The target is an XRE family transcriptional regulator from Pseudomonadota.

Target sequence: MFKNGMRPVHPGEVLREDFQSEMGFSAAALARALNVSTPTVNNILLERGGVSADMALRLAICLDTTPEFWLNLQTAYELRKAEQEHGDEIAAAVHRLVA

Starting minibinder sequence: SSEELEKLIKEASEKVGMDEQVFKYYLQVLLEHMDDKEEVAREFLKLVIAGDKKRLKELIDELEEKVEERAEKVGRSGHFIFVKRWFEYILEAL

All structures and outcomes here were computed by a structure prediction model, and real binding may differ.

The first variant made the change Tyr25→Ile in the binder's second helix. The tyrosine had lain against target Phe69, Asn72 and Leu73 and hydrogen-bonded to the Phe69 backbone. The change was predicted to be beneficial, and this variant became the template, the design on which further changes were made. Isoleucine kept the contacts with Asn72 and Leu73 but gave up the hydrogen bond, while binder His79 stopped packing against target Thr66 and Phe69. Lost contacts do not explain a gain, but a compact hydrophobic side chain may have fitted more easily than the long aromatic one.

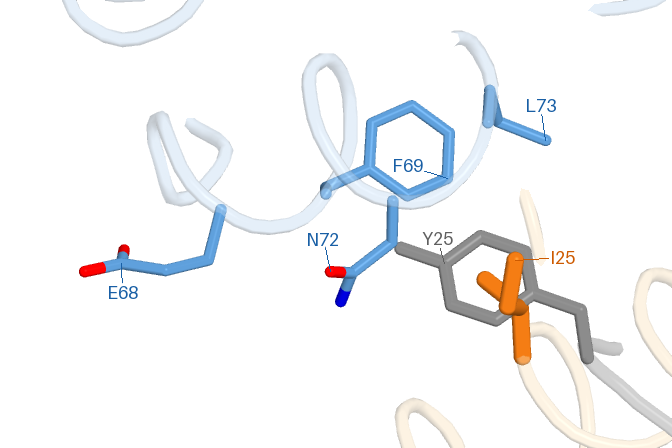
Binder Tyr25→Ile, with the old side chain in gray, the new one in orange, and target Glu68, Phe69, Asn72 and Leu73 in blue. Each close-up shows one of several predicted models, with close polar atoms joined by dashes; a bond that most other predictions lack is treated as absent in the text.

In the binder's fifth helix, Tyr89→Asp replaced a ring that rested on target Met1. The predicted effect was neutral, so the template kept tyrosine. Aspartate still reached Met1, suggesting that this contact did not need an aromatic ring.

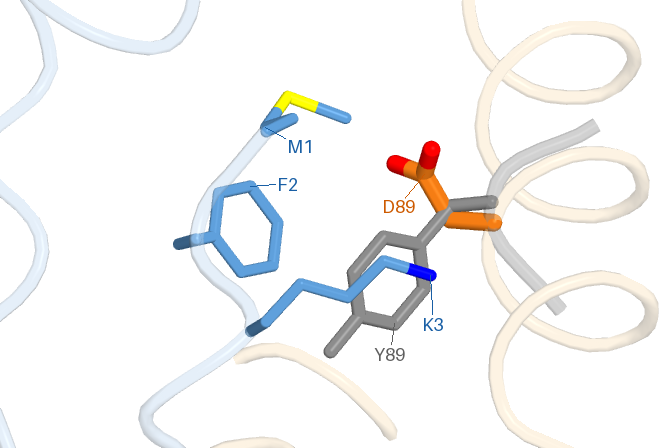
Binder Tyr89→Asp beside target Met1, Phe2 and Lys3.

Gly17→Ile altered a binder loop whose backbone was hydrogen-bonded to that of target Gly5. It was expected neither to help nor to hurt, and was set aside. The bond disappeared and isoleucine only grazed target Asn4 and Met6, so this loop contact probably contributed little.

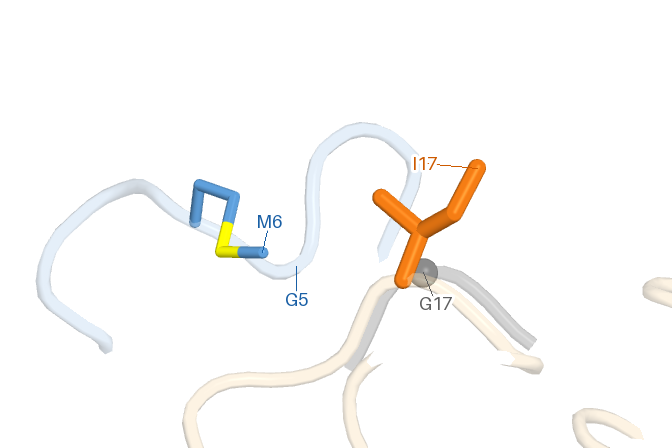
Binder Gly17→Ile with target Gly5 and Met6.

Val22→Asp, in the second helix, changed a binder residue that sat against target Val9. It was predicted to be strongly deleterious, and valine stayed. The binder could no longer be placed on the target with confidence, leaving no reliable contacts to read. A plausible cause is the cost of stripping water from a charged carboxylate beside a nonpolar side chain.

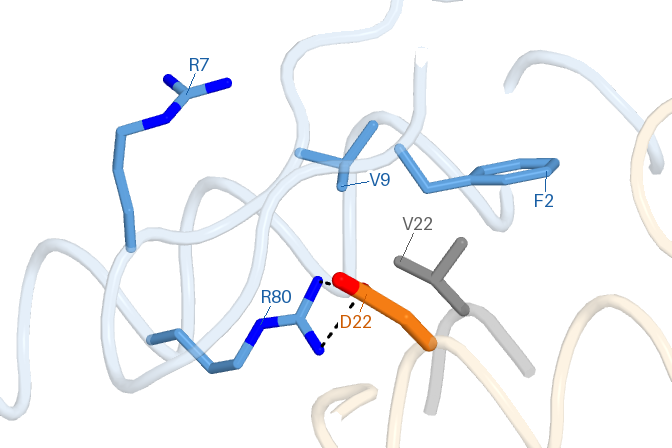
Binder Val22→Asp with target Phe2, Arg7, Val9 and Arg80.

Tyr89→Leu exchanged the binder ring on target Met1 for an aliphatic side chain. The prediction was neutral, and the template was unchanged. Leucine touched both Met1 and Phe2 of the target, but other contacts slipped, including the hydrogen bond from binder Ser77 to target Asp64. Gains and losses may have cancelled.

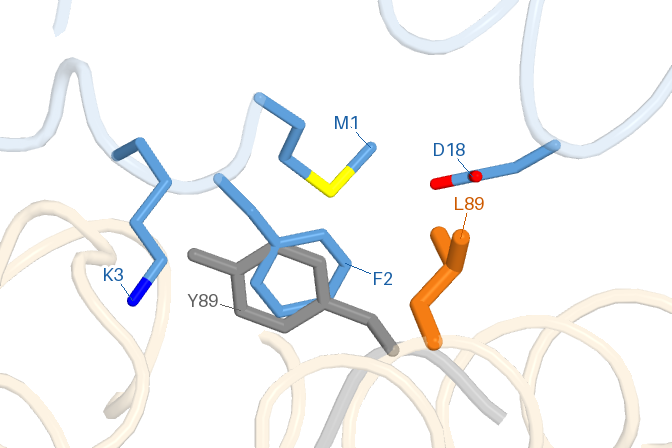
Binder Tyr89→Leu near target Met1, Phe2, Lys3 and Asp18.

Val22→Ser put a small polar residue where the binder's valine met target Val9. This was predicted to be neutral and was not carried forward. Serine kept the Val9 contact, although binder Ile25 drew away from target Asn72 and binder Phe82 from target Phe19. Since an uncharged polar group was tolerated, aspartate's problem was more likely its charge than the loss of valine.

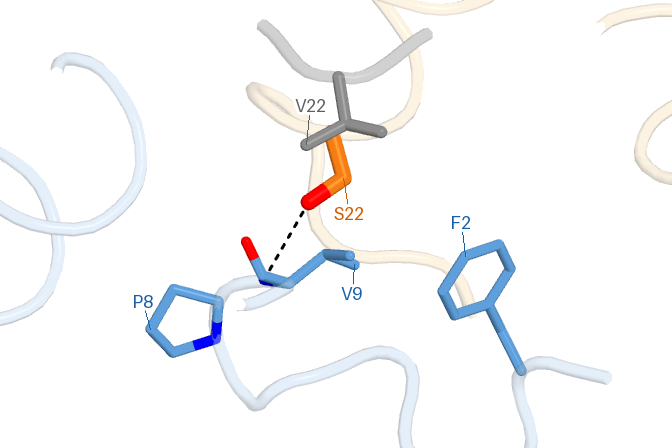
Binder Val22→Ser beside target Phe2, Pro8 and Val9.

His79→Asp came near the start of the binder's fifth helix, where histidine leaned on target Thr65 and hydrogen-bonded to the backbone of Thr66. The change was expected to help greatly, and the variant became the template. Aspartate only brushed target Asp64, Thr65 and Thr66. Elsewhere, binder Val22 and Tyr26 gained contacts with target Leu73 and Phe69, respectively, while binder Ser77 lost its hydrogen bond to Asp64 and binder Phe82 left target Val14. The local contacts do not account for so large a gain. Removing the ring may have let the binder settle differently, and aspartate often stabilizes the first turn of a helix.

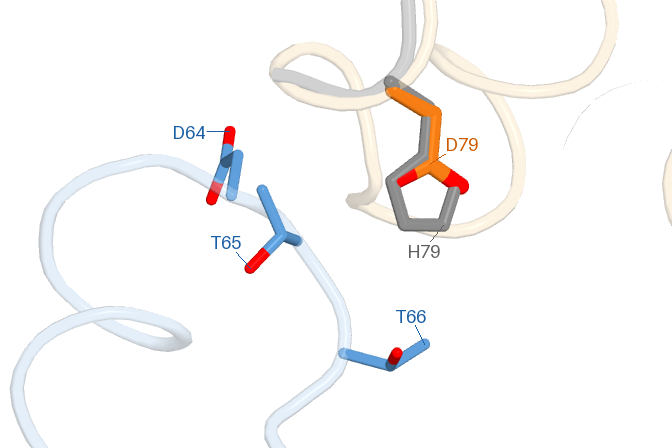
Binder His79→Asp with target Asp64, Thr65 and Thr66.

Next door, Gly78→Gln added a side chain where the binder's backbone hydrogen-bonded to the backbone of target Leu63 and Asp64. The predicted effect was severely deleterious, so glycine was retained. No trustworthy arrangement of the complex emerged. Backbone pairing requires a close approach, which glutamine probably obstructed.

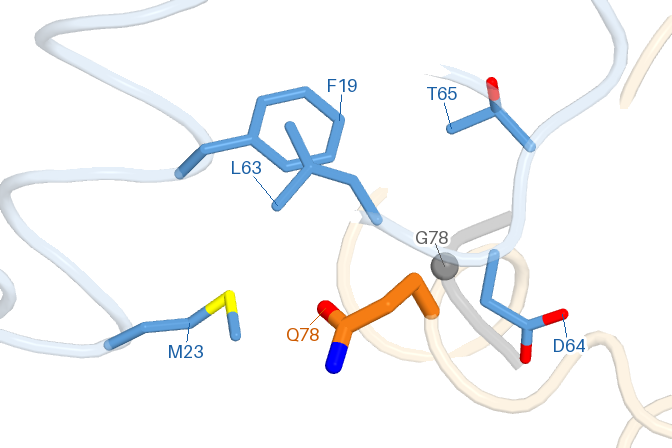
Binder Gly78→Gln with target Phe19, Met23, Leu63, Asp64 and Thr65.

Further along the binder's fifth helix, Arg85→Tyr replaced a residue that hydrogen-bonded to the backbone of target Glu17 and lay along Asp18 and Glu22. It was predicted to be neutral, and arginine remained. Tyrosine rested against Glu17 and Asp18 without that bond, and binder Phe82 picked up a contact with target Thr65. Despite the acidic surroundings, a positive charge here seemed dispensable.

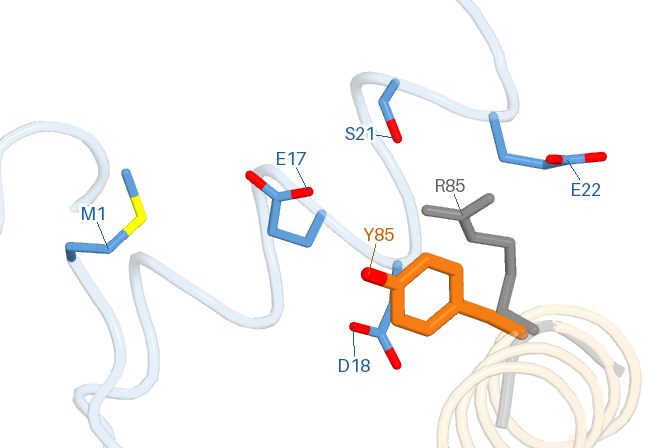
Binder Arg85→Tyr with target Met1, Glu17, Asp18, Ser21 and Glu22.

Ile25→Gln replaced a binder residue that, in this template, nestled against target Phe69, Asn72 and Leu73. It was expected to hurt badly and was dropped. Glutamine still touched Phe69 and Asn72 and even hydrogen-bonded to the latter, but it lost Leu73. Added contacts elsewhere, such as binder Phe82 with target Trp70, did not rescue it. The new hydrogen bond probably could not repay the cost of placing an amide on a largely hydrophobic patch.

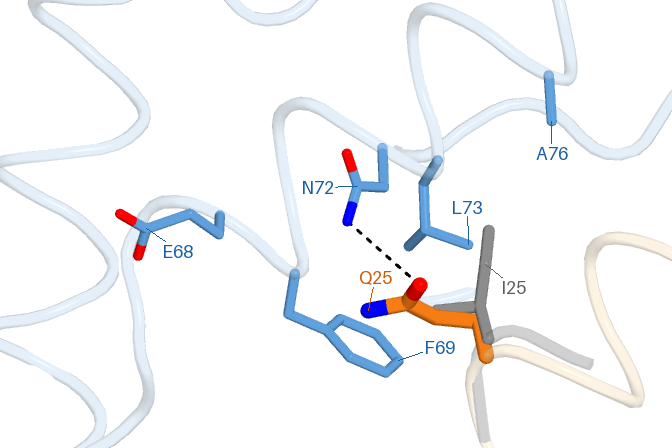
Binder Ile25→Gln with target Glu68, Phe69, Asn72, Leu73 and Ala76.

Gly78→Val placed a short, branched side chain where the binder's backbone paired with target Leu63 and Asp64. It was predicted to be highly deleterious, and the template kept glycine. The binder's position on the target again became uncertain. With a polar and a nonpolar replacement faring alike, the likely requirement was glycine itself, for its small size or the backbone angles it can adopt.

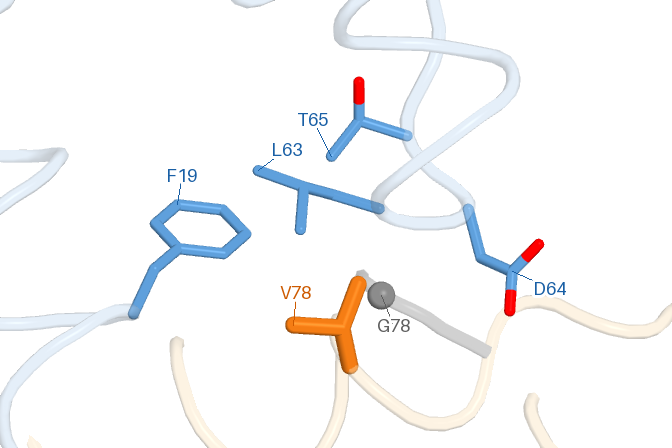
Binder Gly78→Val with target Phe19, Leu63, Asp64 and Thr65.

Arg85→Ser shortened the binder side chain that reached the backbone of target Glu17 and touched Asp18 and Glu22. It was expected to make little difference and was not kept. Serine stayed in contact with Asp18 and Glu22 and formed a hydrogen bond to Asp18, while binder Ile81 lost touch with Glu22. One polar contact may have stood in for another.

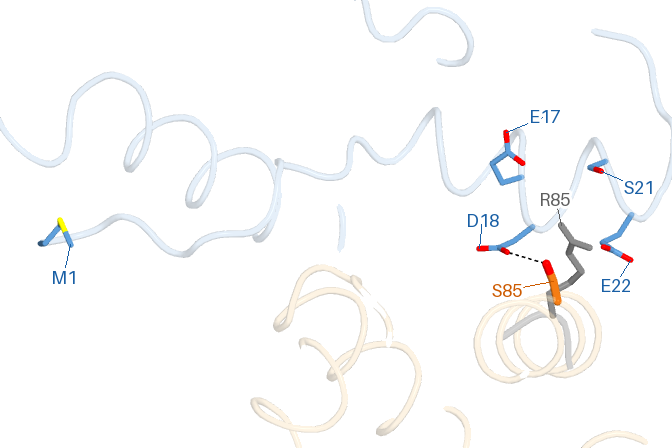
Binder Arg85→Ser near target Met1, Glu17, Asp18, Ser21 and Glu22.

Phe82→Ile, also in the binder's fifth helix, replaced a ring lying against target Asp18, Phe19 and Phe69. The change was predicted to be beneficial, and this variant became the template. Isoleucine held on to both phenylalanines and traded Asp18 for target Thr65. Binder Val29 now met target Phe69, binder Ser77 regained its hydrogen bond to target Asp64, and binder Lys84 formed a salt bridge with target Glu22, though binder Val22 left target Leu73. The smaller hydrophobic side chain may have let its neighbours seat more closely.

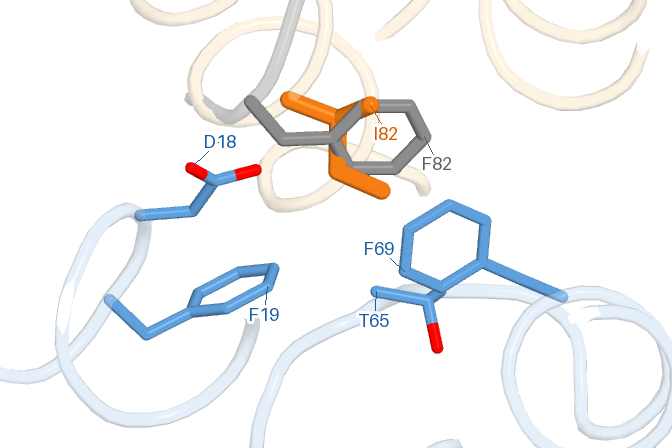
Binder Phe82→Ile with target Asp18, Phe19, Thr65 and Phe69.

Glu92→His changed a residue near the binder's C-terminus that had no consistent contact with the target. The predicted effect was neutral, and glutamate stayed. Histidine found no lasting partner either, as would be expected of a position outside the interface.

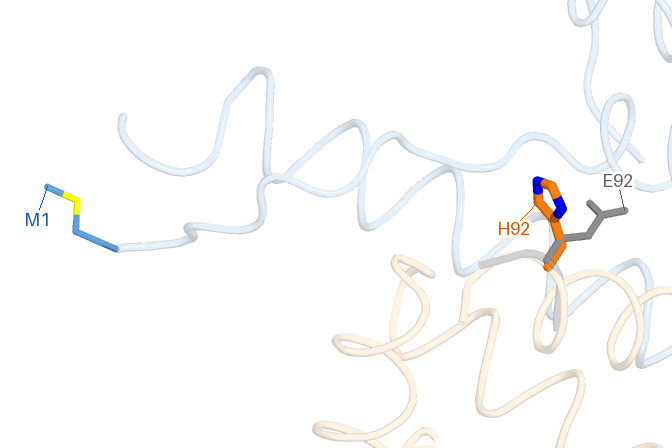
Binder Glu92→His with target Met1.

Arg85→His replaced the binder arginine that, in this template, bonded to the backbone of target Glu17 and leaned on Asp18. It was expected neither to help nor to hurt, so the template stood. Histidine touched Asp18 and hydrogen-bonded to its backbone and to target Glu22, while binder Ser77 lost its bond to target Asp64. Three unlike replacements had now matched arginine, suggesting that this acidic surface accepted many partners.

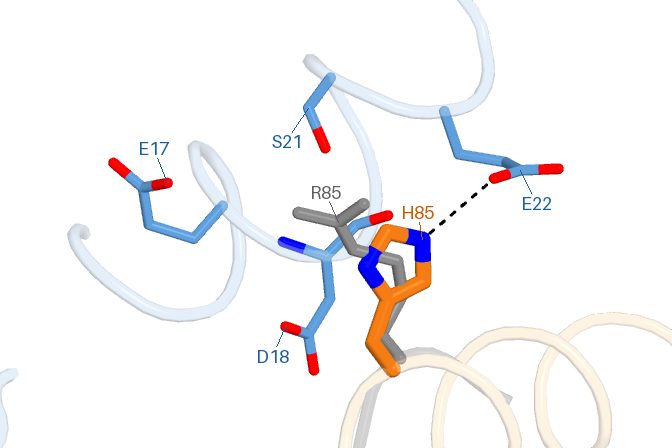
Binder Arg85→His beside target Glu17, Asp18, Ser21 and Glu22.

Tyr89→Asp was then made on the current template, where the binder's tyrosine rested on both Met1 and Phe2 of the target. It was again predicted to be neutral and was set aside. This time aspartate lost those contacts and sat near the like charge of target Asp18. The contacts do not explain the lack of a penalty, though the target's N-terminus may be too mobile to contribute much.

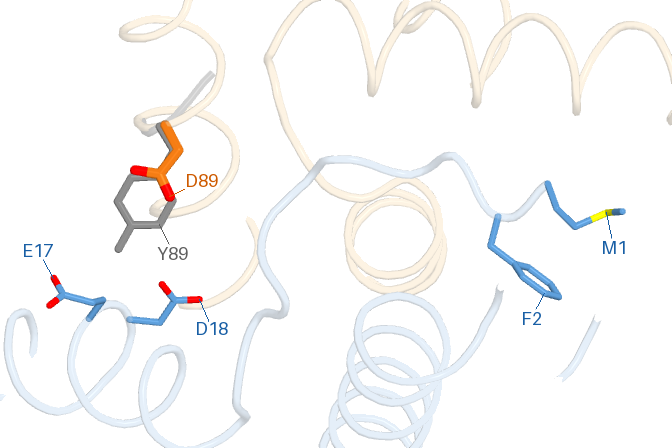
Binder Tyr89→Asp with target Met1, Phe2, Glu17 and Asp18.

The best design overall carried Tyr25→Ile, His79→Asp and Phe82→Ile. It was predicted to be far better than the starting design, and its interface was modelled with confidence.

Final minibinder sequence: SSEELEKLIKEASEKVGMDEQVFKIYLQVLLEHMDDKEEVAREFLKLVIAGDKKRLKELIDELEEKVEERAEKVGRSGDFIIVKRWFEYILEAL

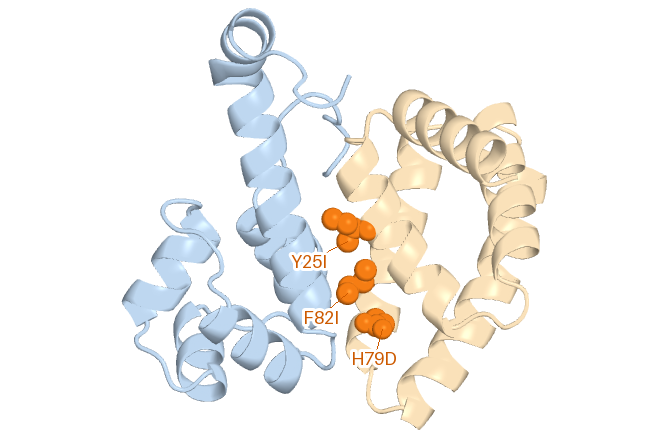
The whole final complex, with the target in pale blue, the binder in pale orange, and the side chains that differ from the start as orange spheres.

The predictions favored a binder that covered the target's Phe19, Phe69 and Leu73 with compact hydrophobic side chains, with isoleucine preferred to the original aromatic rings at binder positions 25 and 82. They also favored glycine at binder position 78, pairing with the backbone of target Leu63 and Asp64, followed by aspartate rather than histidine at 79. Binder position 22, against target Val9, suited a small uncharged residue such as valine or serine. Binder Tyr26, Val29 and Ile81 added packing, and binder Asp19 and Lys84 formed salt bridges with target Arg80 and Glu22, respectively, but none of these was varied, so their importance is untested. Binder positions 17, 85, 89 and 92 tolerated every replacement tried. The changes to avoid, by these predictions, were a side chain at 78, a negative charge at 22, and a polar amide at 25, even one that gained a hydrogen bond.